# Side-chain edits in a minibinder against an archaeal ester cyclase

## Starting design

The starting design was a helical minibinder of 63 residues that laid its third and fourth helices across a largely hydrophobic set of strands in an archaeal ester cyclase. All structures and effects reported here came from a structural model and remain plausible but untested predictions.

Target sequence: MDAESGWEPRRGAFRVPKALAEGGGDSMSVEENLRVIEAAQKALNDRDLDRFETLHLNSVVQRDPQNPQGIKGPKAIRASLTPFLKAFPDIRLVTETQFGAGDWVTQLGHMRGTNTGPLEMPGGPTIPATNKSVRMPVALIAKLEGGKFAEINLYFDQAGLMTQLGLTPQGPPPRKP

Starting binder sequence: MSEFLRELLEDLEAMSPEELRRYLDSPDFFRRVLEAKPLLGDEEFFRQFYEIIREARERARRA

Backbone model:
């Protein structure tokens, strides 16, 4: 540290705005974090994916039944939605209850929609639309930092979804005559 | 019901609504929620977990 204080701090209107200085290192209230998950749900329901992206840190990681090892970054998370939005063009997310503690939030709700589009699976066949309607309980357990998602853990019963679509998980071979 | 969920339910039911409100906002509770992560892929476990948490939240809200 220089013993001479000849260097003058930034003055006047050019100081870092309080919101910016606090956003990177400050905890938000539980209520503020709950508004973020509400905003994310609304953005998805409105198909405003640009808005949805902005609610995530660049370093965000999401784990879910189709990505148990995690997907990183807002653009990758956005891209992961495309198969769902194609398969269920009318998909909507509905909150049942939500709560938080510290930097963590939990949202319990469900998704609903009708499978009117093709189901595209990486490395697998495209499955024709089943035209089945689904109502699927979903849990979100997320950590926020500076009012943005830092970690997302999403839960739903993947086998249950396939059952509602009339699609049987691959099982043992049929019994031979 | 699984041992995890039985223990969680018993602990939550032993709390007054005011104690529950504080506990449900605590890091210790969220550690238990995170410990449930490997089990939440099972449909029955997920439904029971969902209902246990929802009911606890409702009771805490009335405090």

From binder helix 3, Phe29 and Phe30 met the surface around target Phe99, while Leu34 and Leu40 rested on target Trp104 and Tyr155, respectively. From helix 4, Phe46 covered target Pro137, Val138, Ala139 and Tyr155, and Tyr50 and Ile53 lay against target Leu108. This design served as the first running best.

## Phenylalanine 46 to leucine

Predicted affinity fell sharply, and the mutant could not be placed reliably on the target. Leucine is hydrophobic but lacks the broad ring that had spanned target Pro137 to Ala139 and Tyr155, so it probably covered this patch poorly.

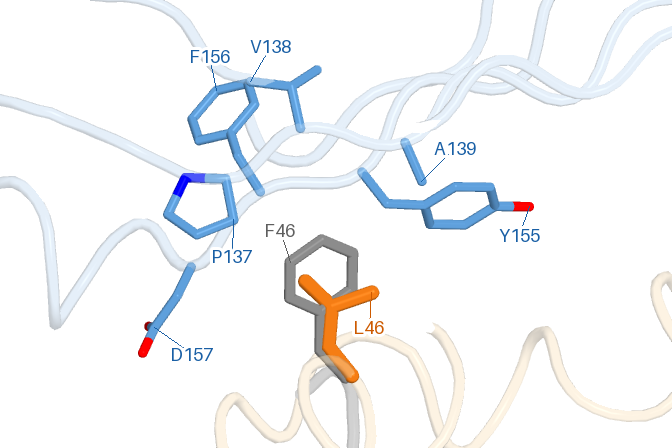
Phenylalanine 46 (gray) to leucine (orange), with target Pro137 to Ala139 and Tyr155 to Asp157 (blue). Throughout, dashed lines are the polar contacts of just the one model drawn; the text follows the consensus of the predictions, so the two can differ.

## Leucine 40 to alanine and arginine 57 to lysine

The pair lowered predicted affinity and left the binding mode uncertain. Binder Leu40 had touched target Tyr155, and binder Arg57 target Phe99. Shorter side chains may have reached these rings less well, though neither edit was isolated.

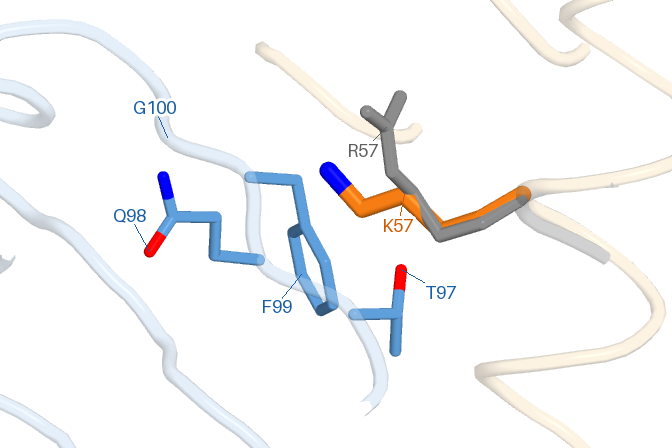
Arginine 57 to lysine, beside target Thr97 to Gly100.

## Phenylalanine 46 to methionine and arginine 54 to tyrosine

Predicted affinity dropped steeply, with no dependable placement. Flexible methionine may have been a poor substitute for the ring against target Pro137 and Tyr155. The second edit removed a positive charge beside target Glu96, which could also have contributed.

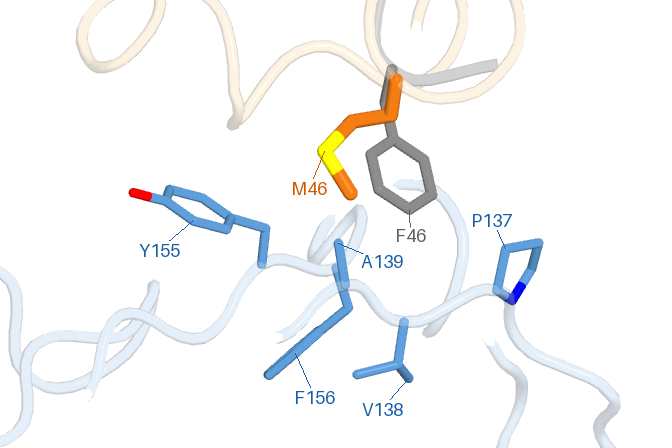
Phenylalanine 46 to methionine, near target Pro137 to Ala139, Tyr155 and Phe156.

## Serine 26 to leucine

A large fall in predicted affinity followed, and the complex was poorly defined. Binder Ser26 had no stable target contact to lose, so its small polar side chain may instead have suited the loop before helix 3.

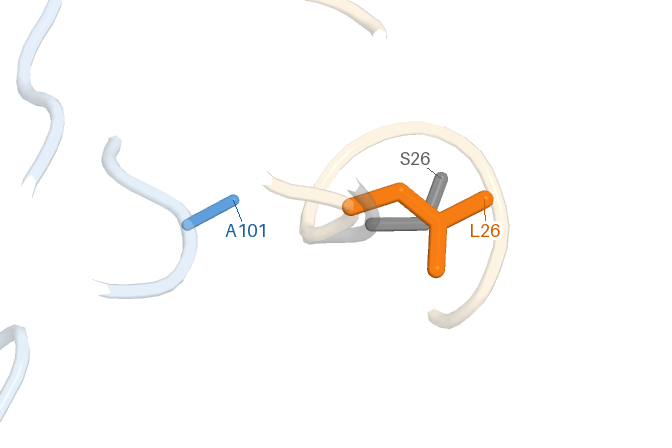
Serine 26 to leucine, with target Ala101.

## Methionine 15 to tyrosine

Predicted affinity rose sharply, and this mutant became the running best. Neither residue at this binder loop position made steady contact with the target, leaving the gain unexplained by direct packing. Tyrosine may have helped to organize the binder's own fold.

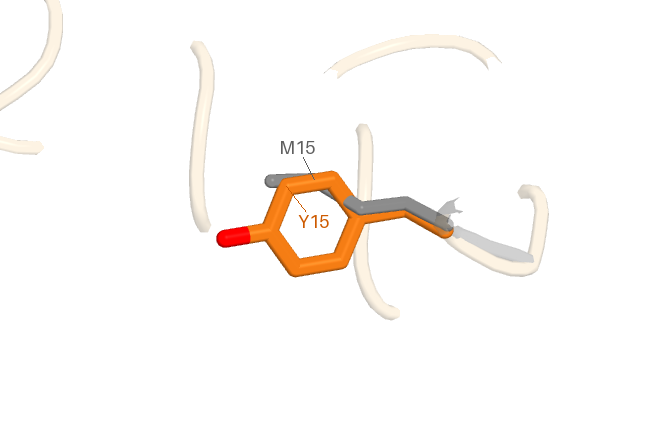
Methionine 15 to tyrosine, with no target residue near enough to show.

## Phenylalanine 30 to leucine and phenylalanine 46 to tyrosine

Together these edits greatly reduced predicted affinity, and no reliable arrangement emerged. Binder Phe30 had covered target Phe99 to Ala101 and Trp104 to Thr106. Leucine offered less surface there, while tyrosine would have brought a hydroxyl to the mostly nonpolar patch around target Ala139. Either could have been costly.

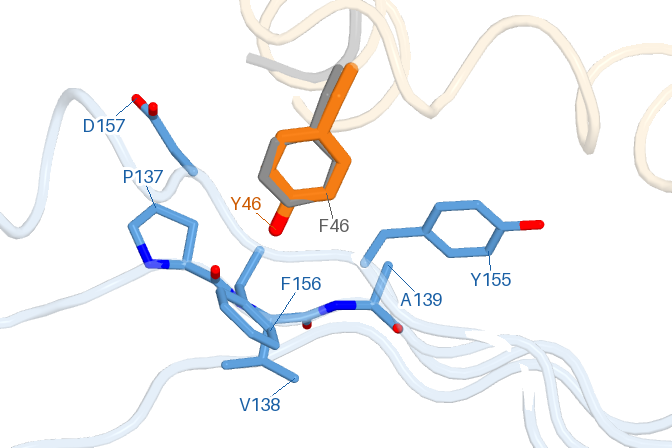
Phenylalanine 46 to tyrosine, among target Pro137 to Ala139 and Tyr155 to Asp157.

## Arginine 22 to glutamate

Predicted affinity fell heavily. Neither side chain at this site in binder helix 2 engaged the target consistently, so the contacts gave no explanation. Reversing the charge may have disturbed electrostatics within the binder or at longer range.

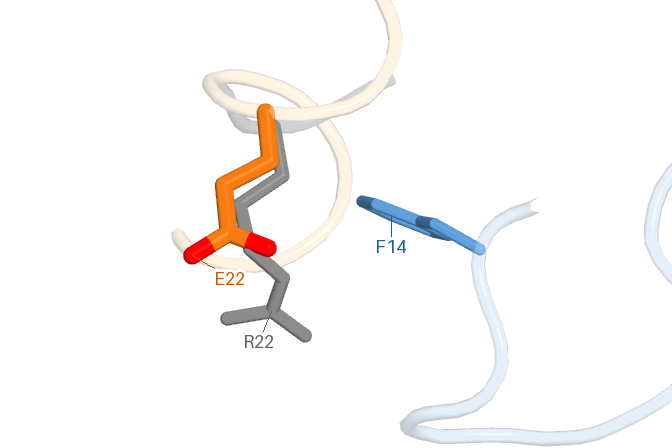
Arginine 22 to glutamate, with target Phe14.

## Lysine 37 to alanine and leucine 40 to valine

This mutant lost much of its predicted affinity and had no well-defined position. In the running best, binder Lys37 lay along target Ile141 and formed a salt bridge with target Glu151. Alanine could not supply that charge, and valine, shorter and less suited to helices than leucine, may have fitted target Tyr155 poorly.

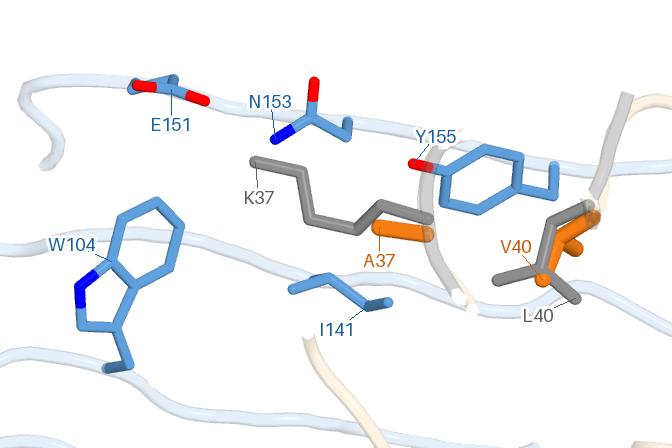
Lysine 37 to alanine and leucine 40 to valine, near target Ile141, Glu151 and Tyr155.

## Lysine 37 to leucine and leucine 40 to glutamine

Predicted affinity again fell steeply, and placement was uncertain. Leucine retained nonpolar bulk for target Ile141 but had no charge for target Glu151, while glutamine made the partner of target Tyr155 polar. The two effects could not be separated.

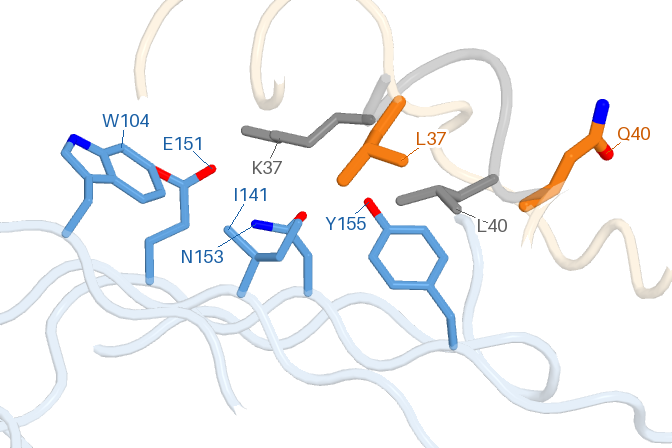
Lysine 37 to leucine and leucine 40 to glutamine, near target Ile141, Glu151 and Tyr155.

## Isoleucine 53 to serine

The edit caused a large drop in predicted affinity. Binder Ile53 had packed against target Phe99 and Leu108 in the running best, whereas the small, polar serine only grazed Leu108. Binder Glu43 also lost its hydrogen bond to the backbone of target Ala159, suggesting that helix 4 sat less securely.

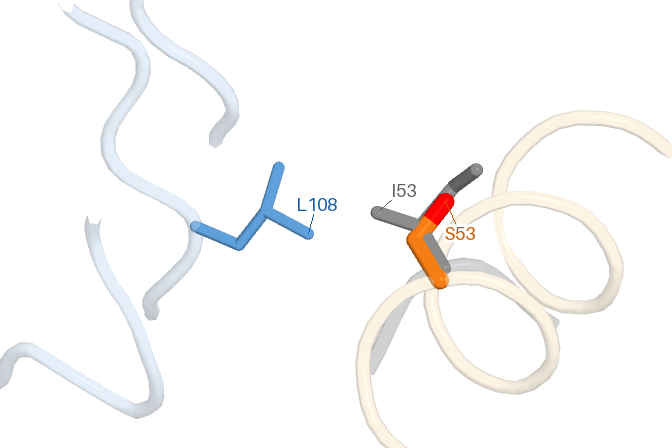
Isoleucine 53 to serine, beside target Leu108.

## Leucine 34 to methionine and glycine 41 to arginine

Predicted affinity rose, and both edits joined Tyr15 in the running best. Methionine preserved the packing on target Trp104. Glycine had only brushed target Tyr155, and arginine lightly touched both that residue and target Pro68. The backbone of binder Lys37 gained a hydrogen bond to target Tyr155, while binder Phe30 lost contact with target Val105 and Thr106. Replacing glycine may have steadied helix 3, or methionine may have let it settle differently, but neither edit could be credited alone.

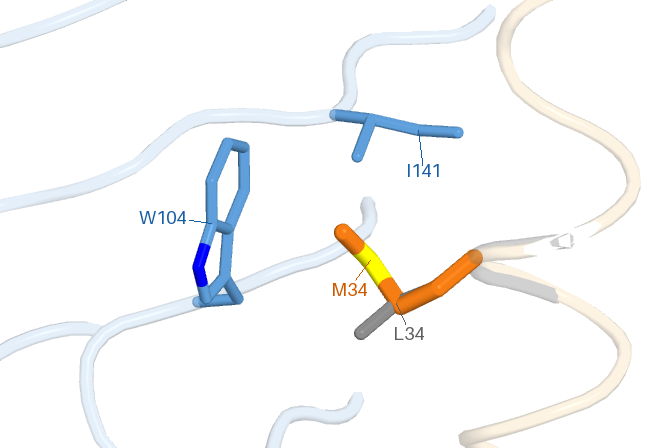
Leucine 34 to methionine, with target Trp104 and Ile141.

## Tyrosine 15 to methionine and leucine 40 to alanine

Predicted affinity fell far below that of the running best, with no trustworthy binding mode. Reversing the favorable edit at binder position 15 probably contributed, as might shortening the side chain that had rested on target Tyr155.

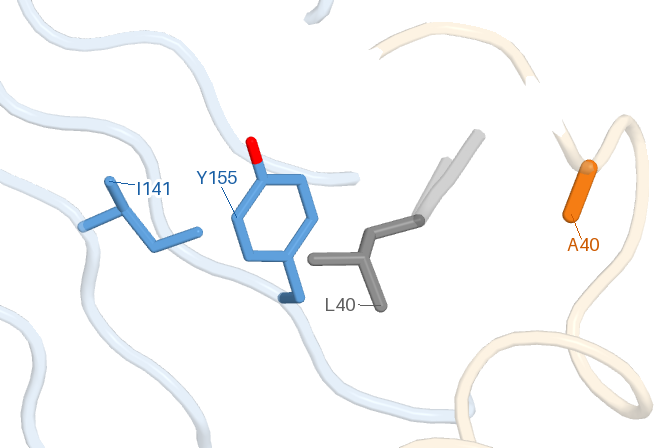
Leucine 40 to alanine, with target Ile141 and Tyr155.

## Phenylalanine 30 to leucine

Made alone, this edit lowered predicted affinity. Leucine still reached target Phe99 and Ala101 but gave up target Gly100 and Trp104. A flat ring probably lay better over the shallow surface that glycine leaves in a strand.

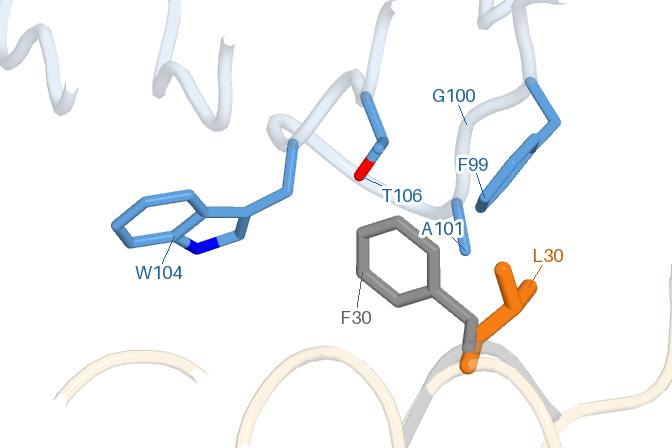
Phenylalanine 30 to leucine, near target Phe99 to Ala101, Trp104 and Thr106.

## Phenylalanine 46 to tryptophan and arginine 47 to methionine

The loss of predicted affinity was large, and the binder's position became uncertain. Tryptophan may have been too bulky for the site between target Pro137 and Tyr155. Methionine also could not maintain the salt bridge from binder Arg47 to target Asp157, so the cause remained ambiguous.

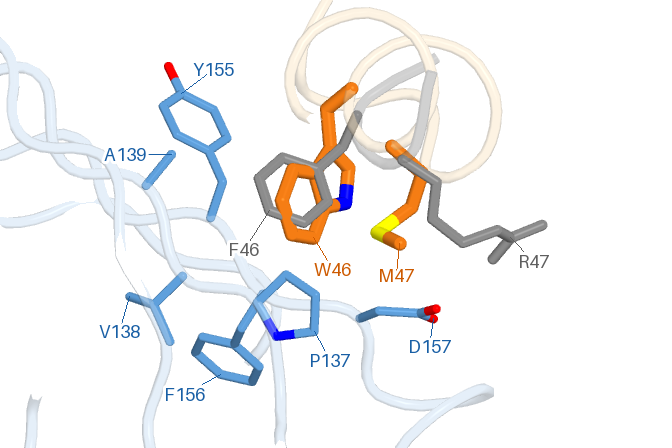
Phenylalanine 46 to tryptophan and arginine 47 to methionine, with target Pro137 to Ala139 and Tyr155 to Asp157.

## Arginine 32 to aspartate

Predicted affinity dropped sharply. Arg32, in binder helix 3, had no lasting target contact, whereas aspartate formed a salt bridge with target Arg11. The binder shifted, and its Arg31 met target Phe14. The new contacts apparently came at the expense of a better overall fit.

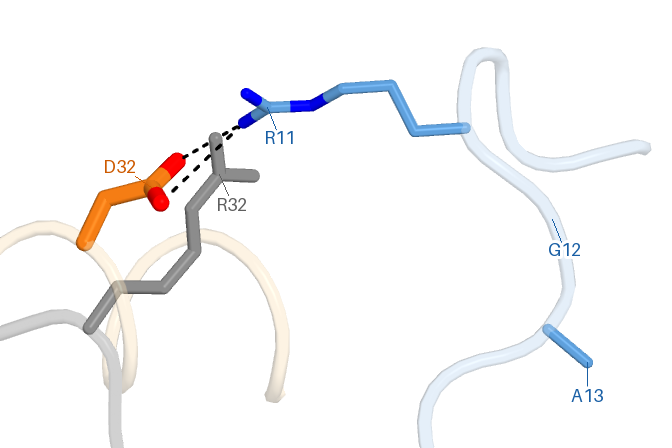
Arginine 32 to aspartate, near target Arg11, Gly12 and Ala13.

## Tyrosine 23 to histidine

Predicted affinity declined. Neither residue, in binder helix 2, held a target contact, and binder Phe30 even regained target Val105, so the interface did not account for the fall. The smaller, more polar ring may have supported the binder's fold less well.

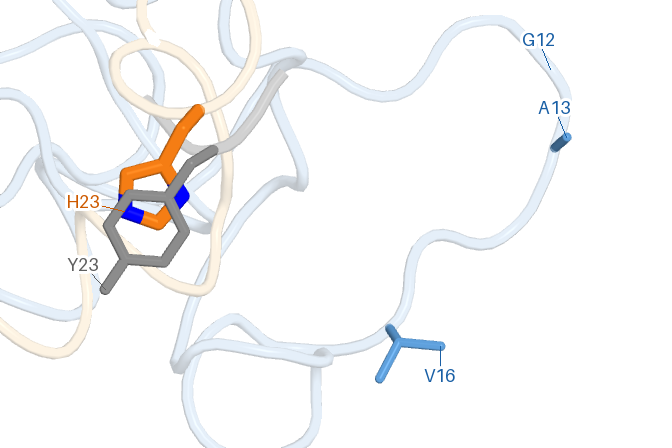
Tyrosine 23 to histidine, with target Gly12, Ala13 and Val16.

## Aspartate 11 to phenylalanine

This mutant showed a steep fall in predicted affinity. The position, in binder helix 1, lacked a persistent target contact before and after, so the cost of exchanging a charge for an aromatic ring remained unexplained.

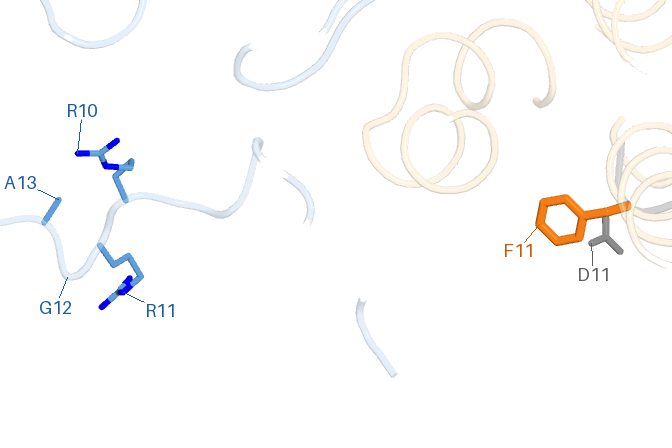
Binder aspartate 11 to phenylalanine, with target Arg10 to Ala13.

## Tyrosine 23 to leucine and tyrosine 50 to histidine

Predicted affinity fell greatly, and the complex could not be modelled with confidence. Binder Tyr50 had lain against target Leu108, Gly109 and Pro137 and formed a hydrogen bond to the Gly109 backbone. Histidine was probably too short to do the same, although losing binder Tyr23 may also have mattered.

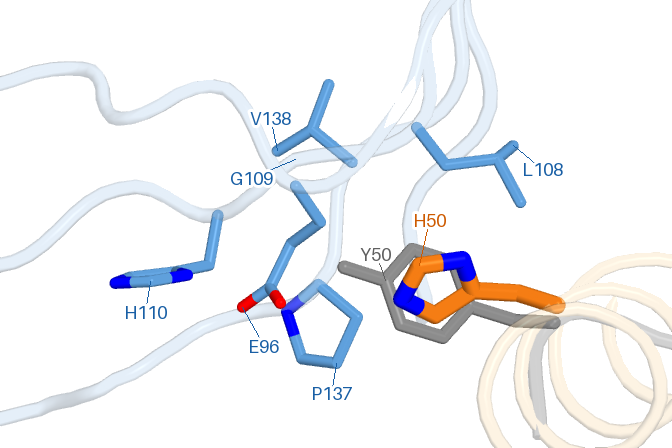
Tyrosine 50 to histidine, near target Leu108 to His110 and Pro137.

## Methionine 34 to tryptophan

A large decrease in predicted affinity resulted. Tryptophan still touched target Trp104, but the binder moved, probably to accommodate the larger ring. Binder Phe30 lost target Trp104, binder Lys37 lost its salt bridge with target Glu151, and binder Arg47 no longer packed against target Asp157.

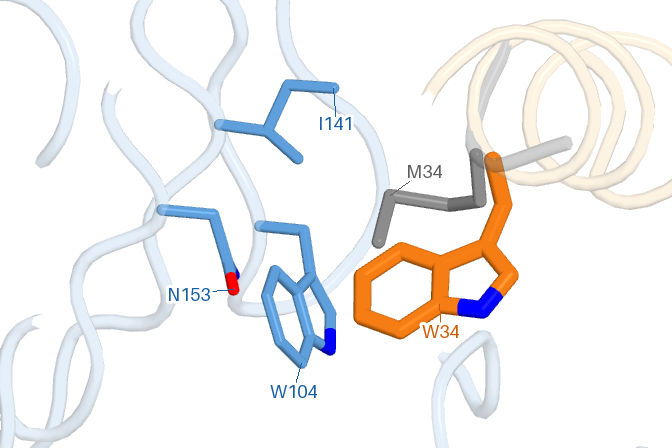
Methionine 34 to tryptophan, with target Trp104, Ile141 and Asn153.

## Final design

The best design in the series combined methionine 15 to tyrosine, leucine 34 to methionine and glycine 41 to arginine. Its predicted affinity was far above that of the start, and its interface was modelled with confidence.

Final binder sequence: MSEFLRELLEDLEAYSPEELRRYLDSPDFFRRVMEAKPLLRDEEFFRQFYEIIREARERARRA

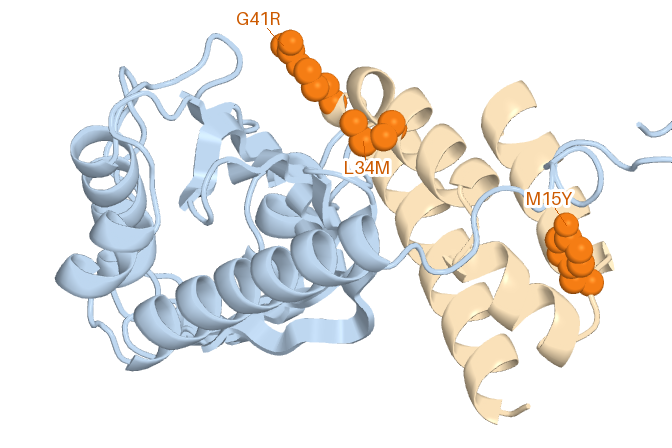
The final complex, with the target pale blue, the binder pale orange and side chains that differ from the start as orange spheres.

## What the predictions favored

The predictions favored aromatic binder side chains across the target's strands: Phe30 over target Phe99 to Ala101 and Trp104, and Phe46 between target Pro137 and Tyr155. Leucine was an inferior substitute at both. Binder Tyr50 added packing and a hydrogen bond at target Gly109, although it was never edited alone.

Around these rings, medium-sized hydrophobic residues were preferred, with binder Ile53 on target Leu108, Met34 on target Trp104 and Leu40 on target Tyr155. Positive charges at binder Lys37 and Arg47 complemented target Glu151 and Asp157. The evidence for positions 37, 40 and 47 came only from paired edits.

Away from the main contacts, the predictions favored tyrosine at binder position 15, arginine at 41 alongside Met34, and retention of Asp11, Arg22, Tyr23, Ser26 and Arg32. They argued against making the hydrophobic contacts smaller or more polar, crowding position 34 with tryptophan, or adding a peripheral salt bridge that shifted the binder.